# Mutating a minibinder against a DUF3783 protein

The target is a DUF3783 domain-containing protein from *Monoglobus pectinilyticus*: MKPIILLYNVKEEKYNRMKPVLGLMGIKVKLVDNGSLGDKVEYIAWPEEYANEKEPAVLYSNDIDFEFMLLCGLSKSDLDKVLNFMKKNKISISAKAMLTDTNRRWSFIKLIHEIDAERKAISGKNI

The starting design is a 63-residue helical minibinder: MEEELFRKLLKYQDDAFAILQYFLVSEDPSEEEFRELMRRARKNPSLREVYKILERIYKRRFR

Predicted structure:
Amino acid sequence: MKPIILLYNVKEEKYNRMKPVLGLMGIKVKLVDNGSLGDKVEYIAWPEEYANEKEPAVLYSNDIDFEFMLLCGLSKSDLDKVLNFMKKNKISISAKAMLTDTNRRWSFIKLIHEIDAERKAISGKNI
Amino acid sequence: MEEELFRKLLKYQDDAFAILQYFLVSEDPSEEEFRELMRRARKNPSLREVYKILERIYKRRFR
């Protein structure tokens, strides 16, 4: 699978800075809009490979308050390059996660809610 | 491998959750290997917040 980074609720200026540079590294960058939140994460990442996984379009409202970045299919070397690029260029995205064999089959909306819950549990703050 | 992981965790502490998820997927450590990572992280004051993440992951994966 081609490495890809999925961005949700991320300011457009960060996307515009990341896409061309990471593209030169062979890493695709894609914005996830609210019309895609009901789709399986693996379909959003690789729609040609998972075309039969397409779910009916359902418009969800954004109900999270953080920027989110999902790293899909990155090699160890790719991960290092992305993190170093972001640090060097002071591009901060507060929530990052990796695509896994479990979460790739979730809807994107389920994923971001699970990440929100995990972040709150780690911080020791219950909402 | 363990040294490289800790170097990344020290350098990119705000990204510890993603780095550790990558580690779990790519290395698939045994429970004993993970406990050793936790013991080492506990001894390093600079990894205090990372240790909390390790502890959470351990409970989800091995409990």

The site mixes hydrophobic and charged side chains. The binder's first two helices and the loop between them meet a target helix (K76, L79, D80, L83, N84, K87) and strand (K96, A97, M98). Its fourth helix reaches target E118 and I122.

All structures and binding changes here are computed, with nothing measured in the lab. Each round mutates the working design, the best so far, and is compared with it.

## Round 1: S26I

Binder S26, in helix 2, has no steady target contact. What does isoleucine do there?

Result: The mutation is predicted to be damaging, with no reliable binding pose. The contacts don't explain why.

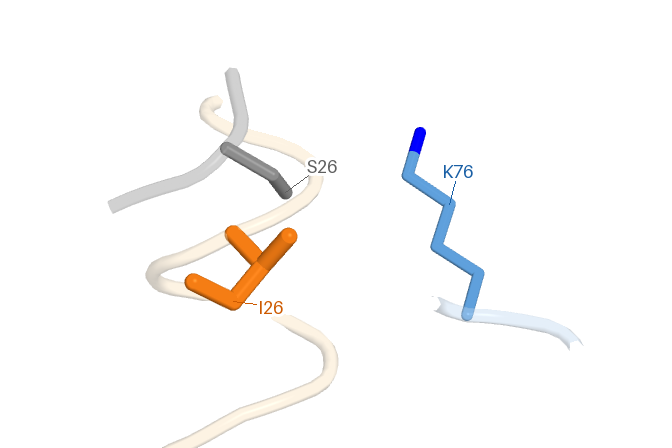
S26I near target K76, with the old side chain gray, the new one orange and target residues blue. Here and below, any dashes link polar atoms that lie close in one sampled model; some don't hold up in repeat predictions, and the text doesn't count them.

## Round 2: I19L

Binder I19, in helix 2, rests against target L83. How does its isomer leucine compare?

Result: The swap is predicted to be damaging and leaves the binder's placement uncertain. Side-chain shape may matter here as well as hydrophobicity.

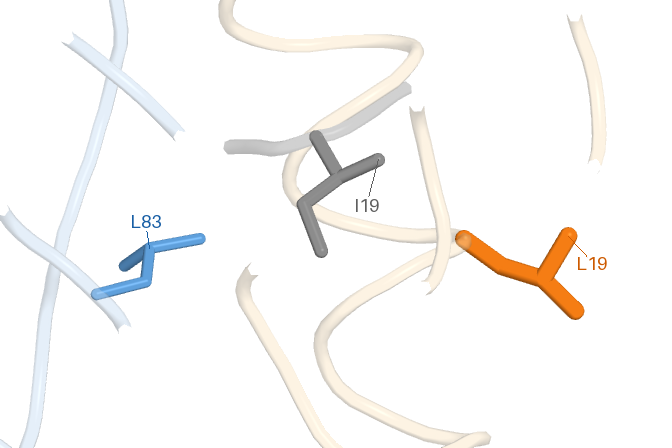
I19L overlaid on the earlier pose, beside target L83.

## Round 3: K11E, D15S, R56Y

Binder K11 makes a backbone hydrogen bond to target K87. Binder D15 and R56 form salt bridges with target K96 and E118, and touch L83 and I122, respectively. What if all three change?

Result: Together they are predicted to be damaging. No clear pose emerges, and no single mutation can be blamed.

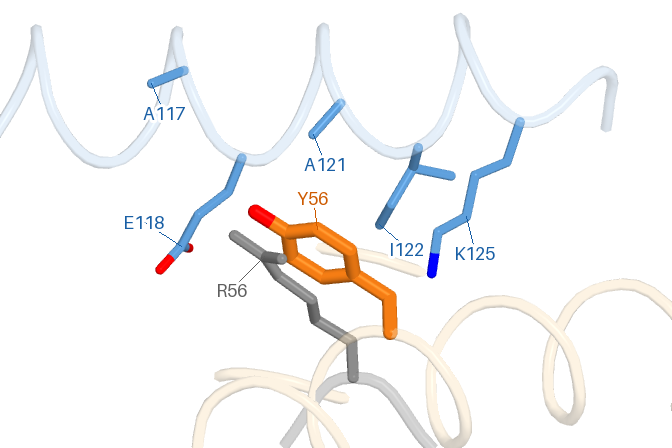
R56Y with target E118, A121 and I122.

## Round 4: Y12M, I53E, R56N

Binder Y12 lies against target L83, N84 and K87. Binder I53 and R56 touch target I122, and the arginine pairs with E118. How do methionine, glutamate and asparagine fare?

Result: This set is predicted to be damaging, with no dependable pose. Reduced hydrophobic contact is one possible cause.

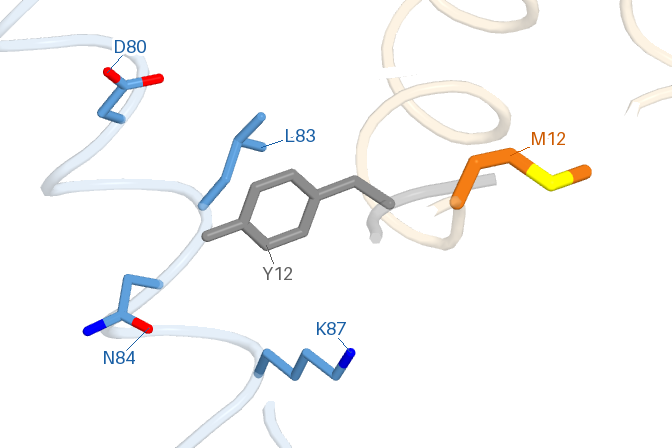
Y12M overlaid on the earlier pose, with target D80, L83, N84 and K87.

## Round 5: K8M, F17Y, R60K

Binder K8, in helix 1, forms a salt bridge with target D80. Target E118 touches binder F17 and pairs with binder R60. What comes of removing one charge and making two conservative swaps?

Result: The trio is predicted to be strongly advantageous and becomes the working design. M8 sits against target L79 and D80, while Y17 and K60 keep the E118 contacts. Binder E4, R7 and K11 gain contacts with target K76, D80 and N84, respectively. Methionine's flexible, nonpolar chain may seat helix 1 better, though its effect isn't isolated.

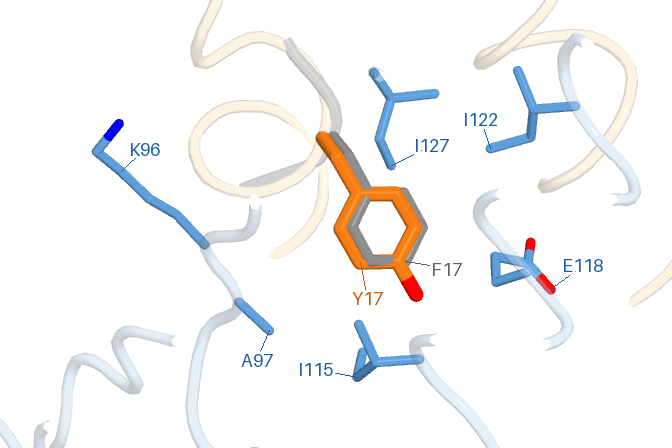
F17Y among target K96, A97, E118 and I122.

## Round 6: R56Y

Binder R56, in helix 4, touches target I122 and forms a salt bridge with E118. What does tyrosine do on its own?

Result: It is predicted to be advantageous and is carried forward. Y56 lies across target E118, A121 and I122. Binder Y17 now hydrogen-bonds to E118, while binder I53 loses contact with I122. The ring probably covers this helical surface better than arginine, with binder K60 still supplying a positive charge.

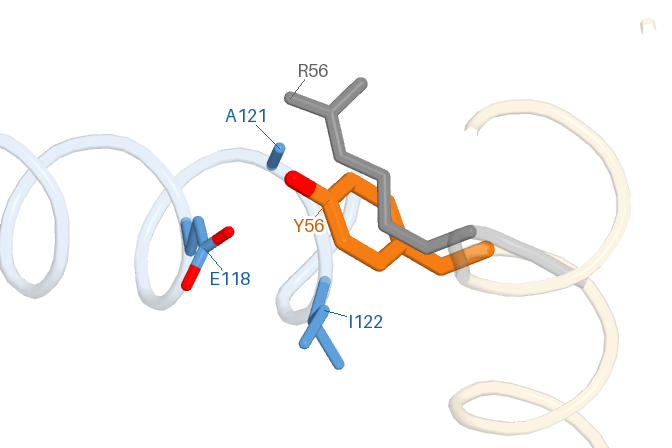
R56Y beside target E118, A121 and I122.

## Round 7: I19H, Y56E

Binder I19 touches target L83, and binder Y56 covers target E118, A121 and I122. What if both become more polar?

Result: The pair is predicted to be severely damaging, and the binder has no clear placement. Histidine may suit L83 poorly, and glutamate may repel E118.

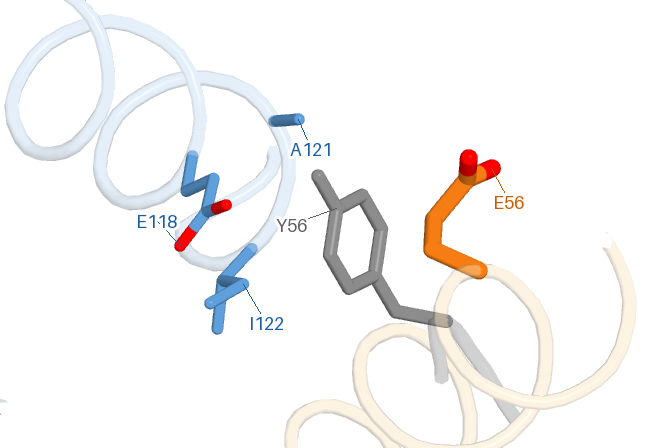
Y56E with target E118, A121 and I122.

## Round 8: R7N, Y22E, Y56V

Binder R7 pairs with target D80. Binder Y22 touches target S75, K76, L79 and M98, hydrogen-bonding to the K76 backbone, while binder Y56 covers the E118 patch. How do smaller residues compare?

Result: They are predicted to be damaging. N7 loses the salt bridge, E22 loses the hydrogen bond and S75 contact, and V56 shifts to target I122 and K125. Any of these changes could contribute.

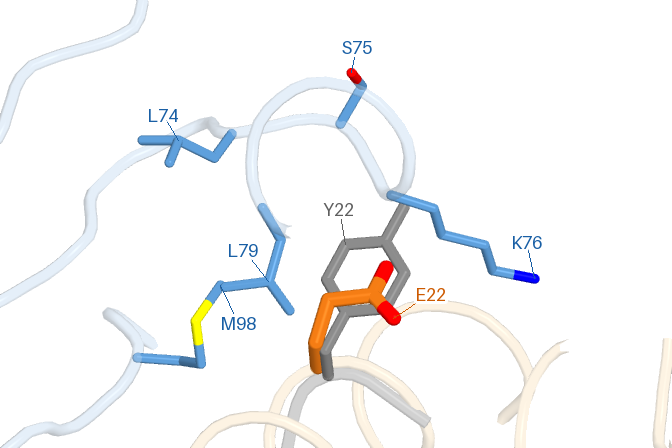
Y22E among target S75, K76, L79 and M98.

## Round 9: D15A

Binder D15, in the loop before helix 2, touches target L83 and pairs with K96. What happens when it is trimmed to alanine?

Result: This single mutation is predicted to be highly damaging, leaving no trustworthy pose. Target K96 seems to need a short polar partner here.

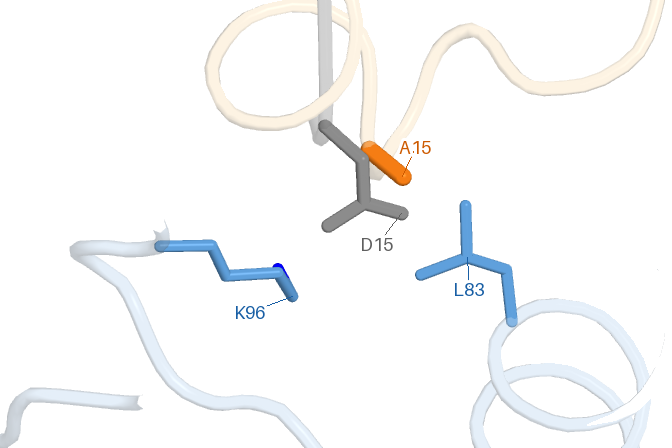
D15A beside target L83 and K96.

## Round 10: M1F, A18K, Y56K

Binder M1 has no steady contact, A18 sits against target K96 and M98, and Y56 covers the target's E118 patch. What do a phenylalanine and two lysines bring?

Result: The predicted effect is very damaging, with the pose unresolved. Lysine at 18 may crowd the strand and repel K96, but the Y56 ring is also gone.

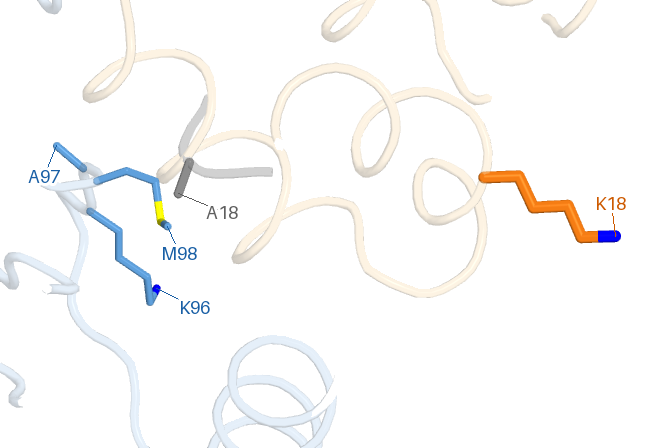
A18K overlaid on the earlier pose, with target K96, A97 and M98.

## Round 11: E4F, R7E, Y12L

Target D80 lies near the like-charged binder E4, pairs with binder R7 and hydrogen-bonds to binder Y12, which also touches target L83, N84 and K87. What if all three neighbours change?

Result: The combination is predicted to be damaging. F4 meets target K76 and D80, but E7 makes no steady contact and L12 keeps only L83 and K87. Losing D80's polar partners probably outweighs the new packing.

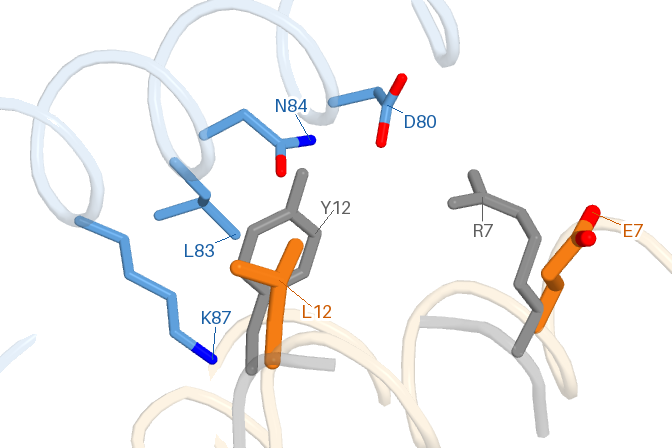
Y12L and R7E with target D80, L83, N84 and K87.

## Round 12: R40K

Binder R40, in helix 3, makes no lasting target contact. Does lysine change anything?

Result: It is predicted to be tolerated, leaving binding about level, and is not kept. K40 retains the charge and also stays off the target, which may explain this, although binder Y56 loses its contact with target A121.

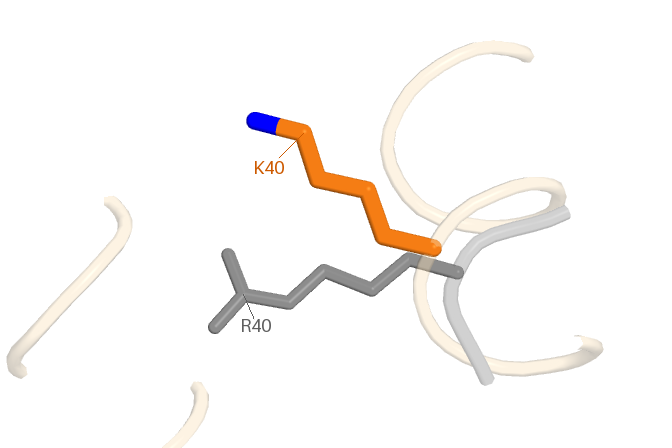
R40K, with no target residue close enough to draw.

## Round 13: E4Y, D15R, A18V

Binder E4 sits near target D80, binder D15 pairs with target K96, and binder A18 touches target K96 and M98. How do larger residues fare?

Result: They are predicted to be strongly damaging, and no convincing pose forms. Arginine may repel K96, and valine may crowd the strand.

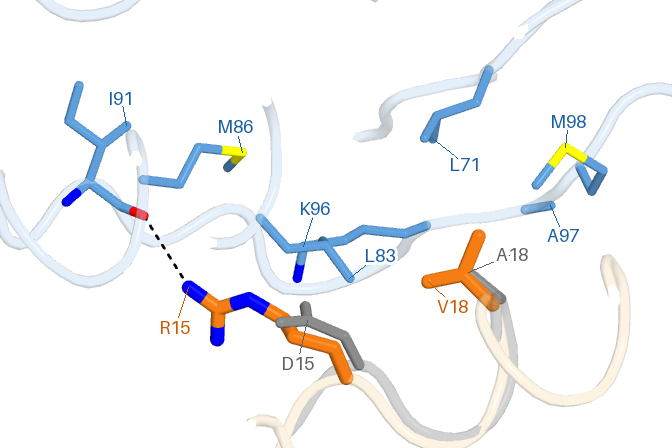
D15R and A18V among target L83, K96, A97 and M98.

## Round 14: D15F, A18Y

Binder D15 and A18 both touch target K96, along with target L83 and M98, respectively. What do aromatic rings do here?

Result: These mutations are predicted to be very damaging. F15 touches target L83, M86 and K96 without the salt bridge, and Y18 meets K96 and A97. Binder Q21 loses its hold on target A97 and M98, including a hydrogen bond, suggesting that the rings push helix 2 off the strand.

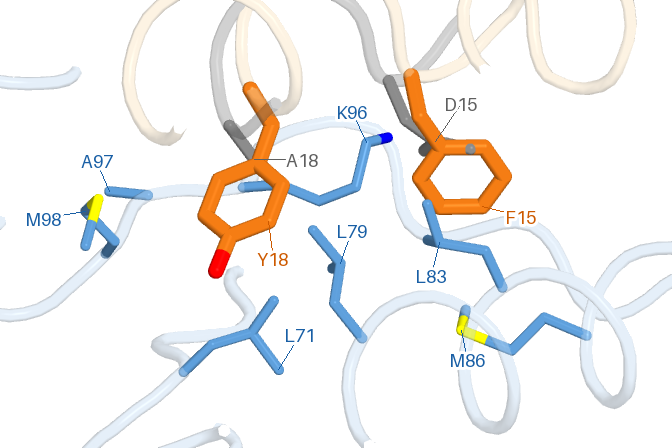
A18Y and D15F with target L83, M86, K96, A97 and M98.

## Round 15: D15Y, Y17N

Binder D15 pairs with target K96, while binder Y17 hydrogen-bonds to target E118 and touches I122. What if one position gains a ring and the other gives one up?

Result: The exchange is predicted to be severely damaging, with no settled pose. Bulk at 15 or shorter reach at 17 could be responsible.

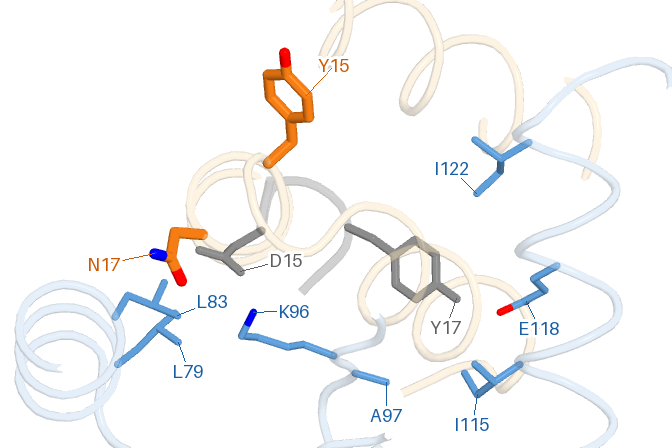
Y17N and D15Y overlaid on the earlier pose, with target L83, K96, E118 and I122.

## Round 16: Y17A, A18Y

Binder Y17 reaches target E118 and I122, and its neighbour A18 faces target K96 and M98. What if they trade places?

Result: Swapping them is predicted to be highly damaging and leaves the pose in doubt. The ring plausibly has room at 17 but not at 18.

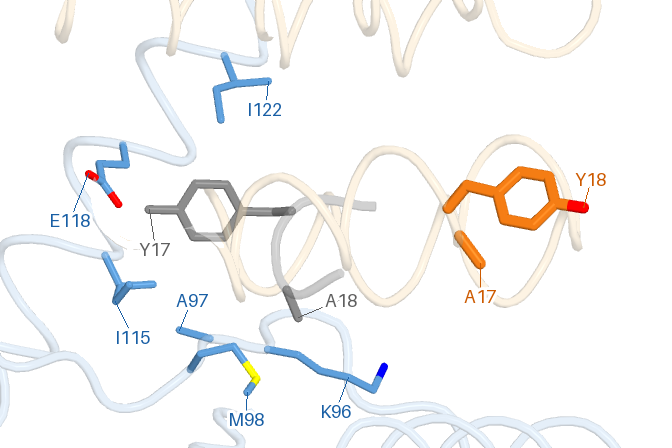
A18Y and Y17A overlaid on the earlier pose, with target K96, M98 and E118.

## Round 17: K11E, D15S

Binder K11 hydrogen-bonds to target N84 and makes a backbone hydrogen bond to K87. Binder D15 touches target L83 and pairs with K96. How do glutamate and serine compare?

Result: The pair is predicted to be strongly advantageous and joins the working design. E11 adds a salt bridge with target K87. S15 hydrogen-bonds to target K96, whose salt bridge passes to binder D14, and binder Y17 and A18 gain contact with target A97. Giving both lysines an acidic partner probably helps.

These mutations, together with R56Y, are predicted to be damaging in round 3. That variant lacks only K8M, F17Y and R60K, so the surrounding sequence can reverse an outcome.

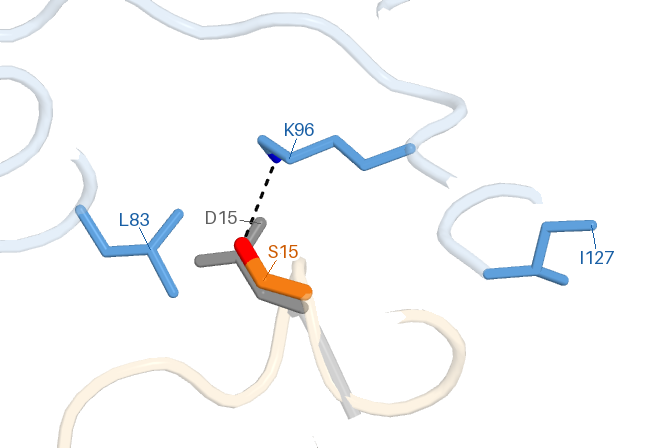
D15S with target L83, K96 and I127.

## Round 18: P29A, I53T

Binder P29 lies in a loop without steady target contact, while I53 now touches target I122 and I127. What do alanine and threonine do?

Result: They are predicted to be very damaging, with no reliable placement. Threonine may weaken the hydrophobic contact, or losing proline may loosen the loop.

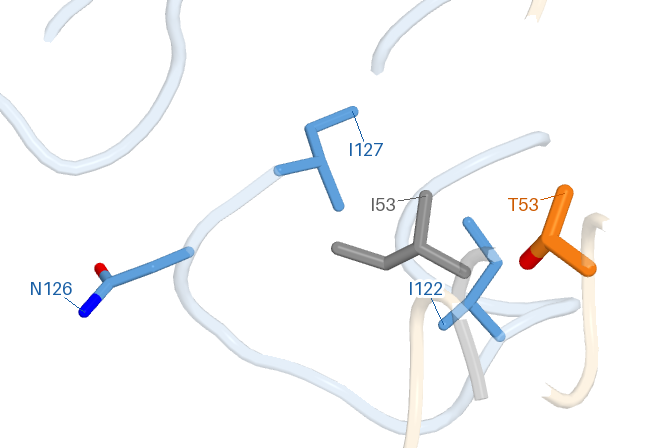
I53T overlaid on the earlier pose, with target I122, N126 and I127.

## Round 19: S26I

Binder S26 now hydrogen-bonds to target K76. How does isoleucine fare in this setting?

Result: It is predicted to be damaging. I26 makes no steady contact, and binder E27 loses its salt bridge with K76. The lost hydrogen bond may contribute, but cannot explain round 1, where S26 has no steady contact.

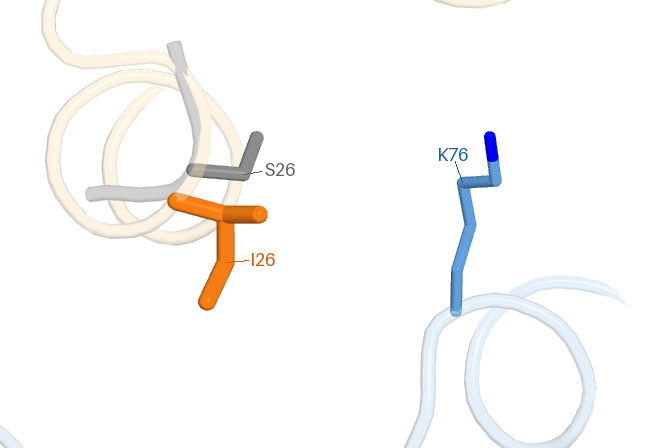
S26I beside target K76.

## What this target wants from a binder

The best design comes from round 17 and carries K8M, K11E, D15S, F17Y, R56Y and R60K: MEEELFRMLLEYQDSAYAILQYFLVSEDPSEEEFRELMRRARKNPSLREVYKILEYIYKKRFR

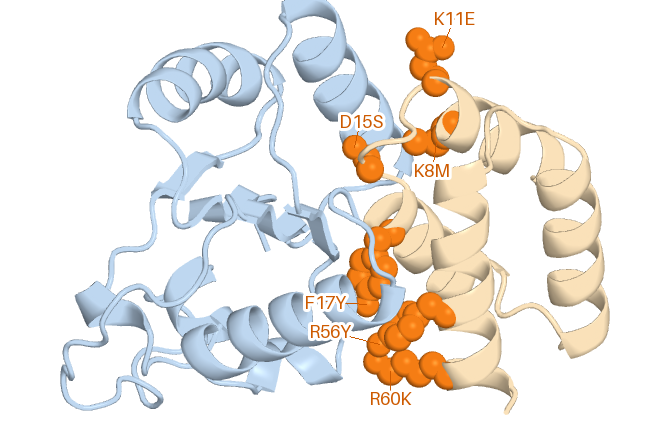
The final complex, with the target pale blue, the binder pale orange and side chains that differ from the start as orange spheres.

The predictions favor hydrophobic packing bordered by matched polar groups. Binder M8, Y12, I19 and Y22 cover target L79, L83 and M98. Around them, target D80 takes a positive partner in binder R7, while target K76, K87 and K96 take acidic partners in binder E27, E11 and D14.

Along the target strand, the favored binder residues are a small polar one at 15, alanine at 18 and a glutamine at 21 that hydrogen-bonds to the M98 backbone. Near target E118 and I122, they are tyrosines at 17 and 56, a hydrophobic residue at 53 and a positive charge at 60.

The predictions argue against alanine or bulk at binder position 15, larger residues at 18, even a leucine swap at 19, isoleucine at 26, and removing the interface tyrosines. Many of these preferences rest on grouped mutations, so they may shift when the rest of the binder changes.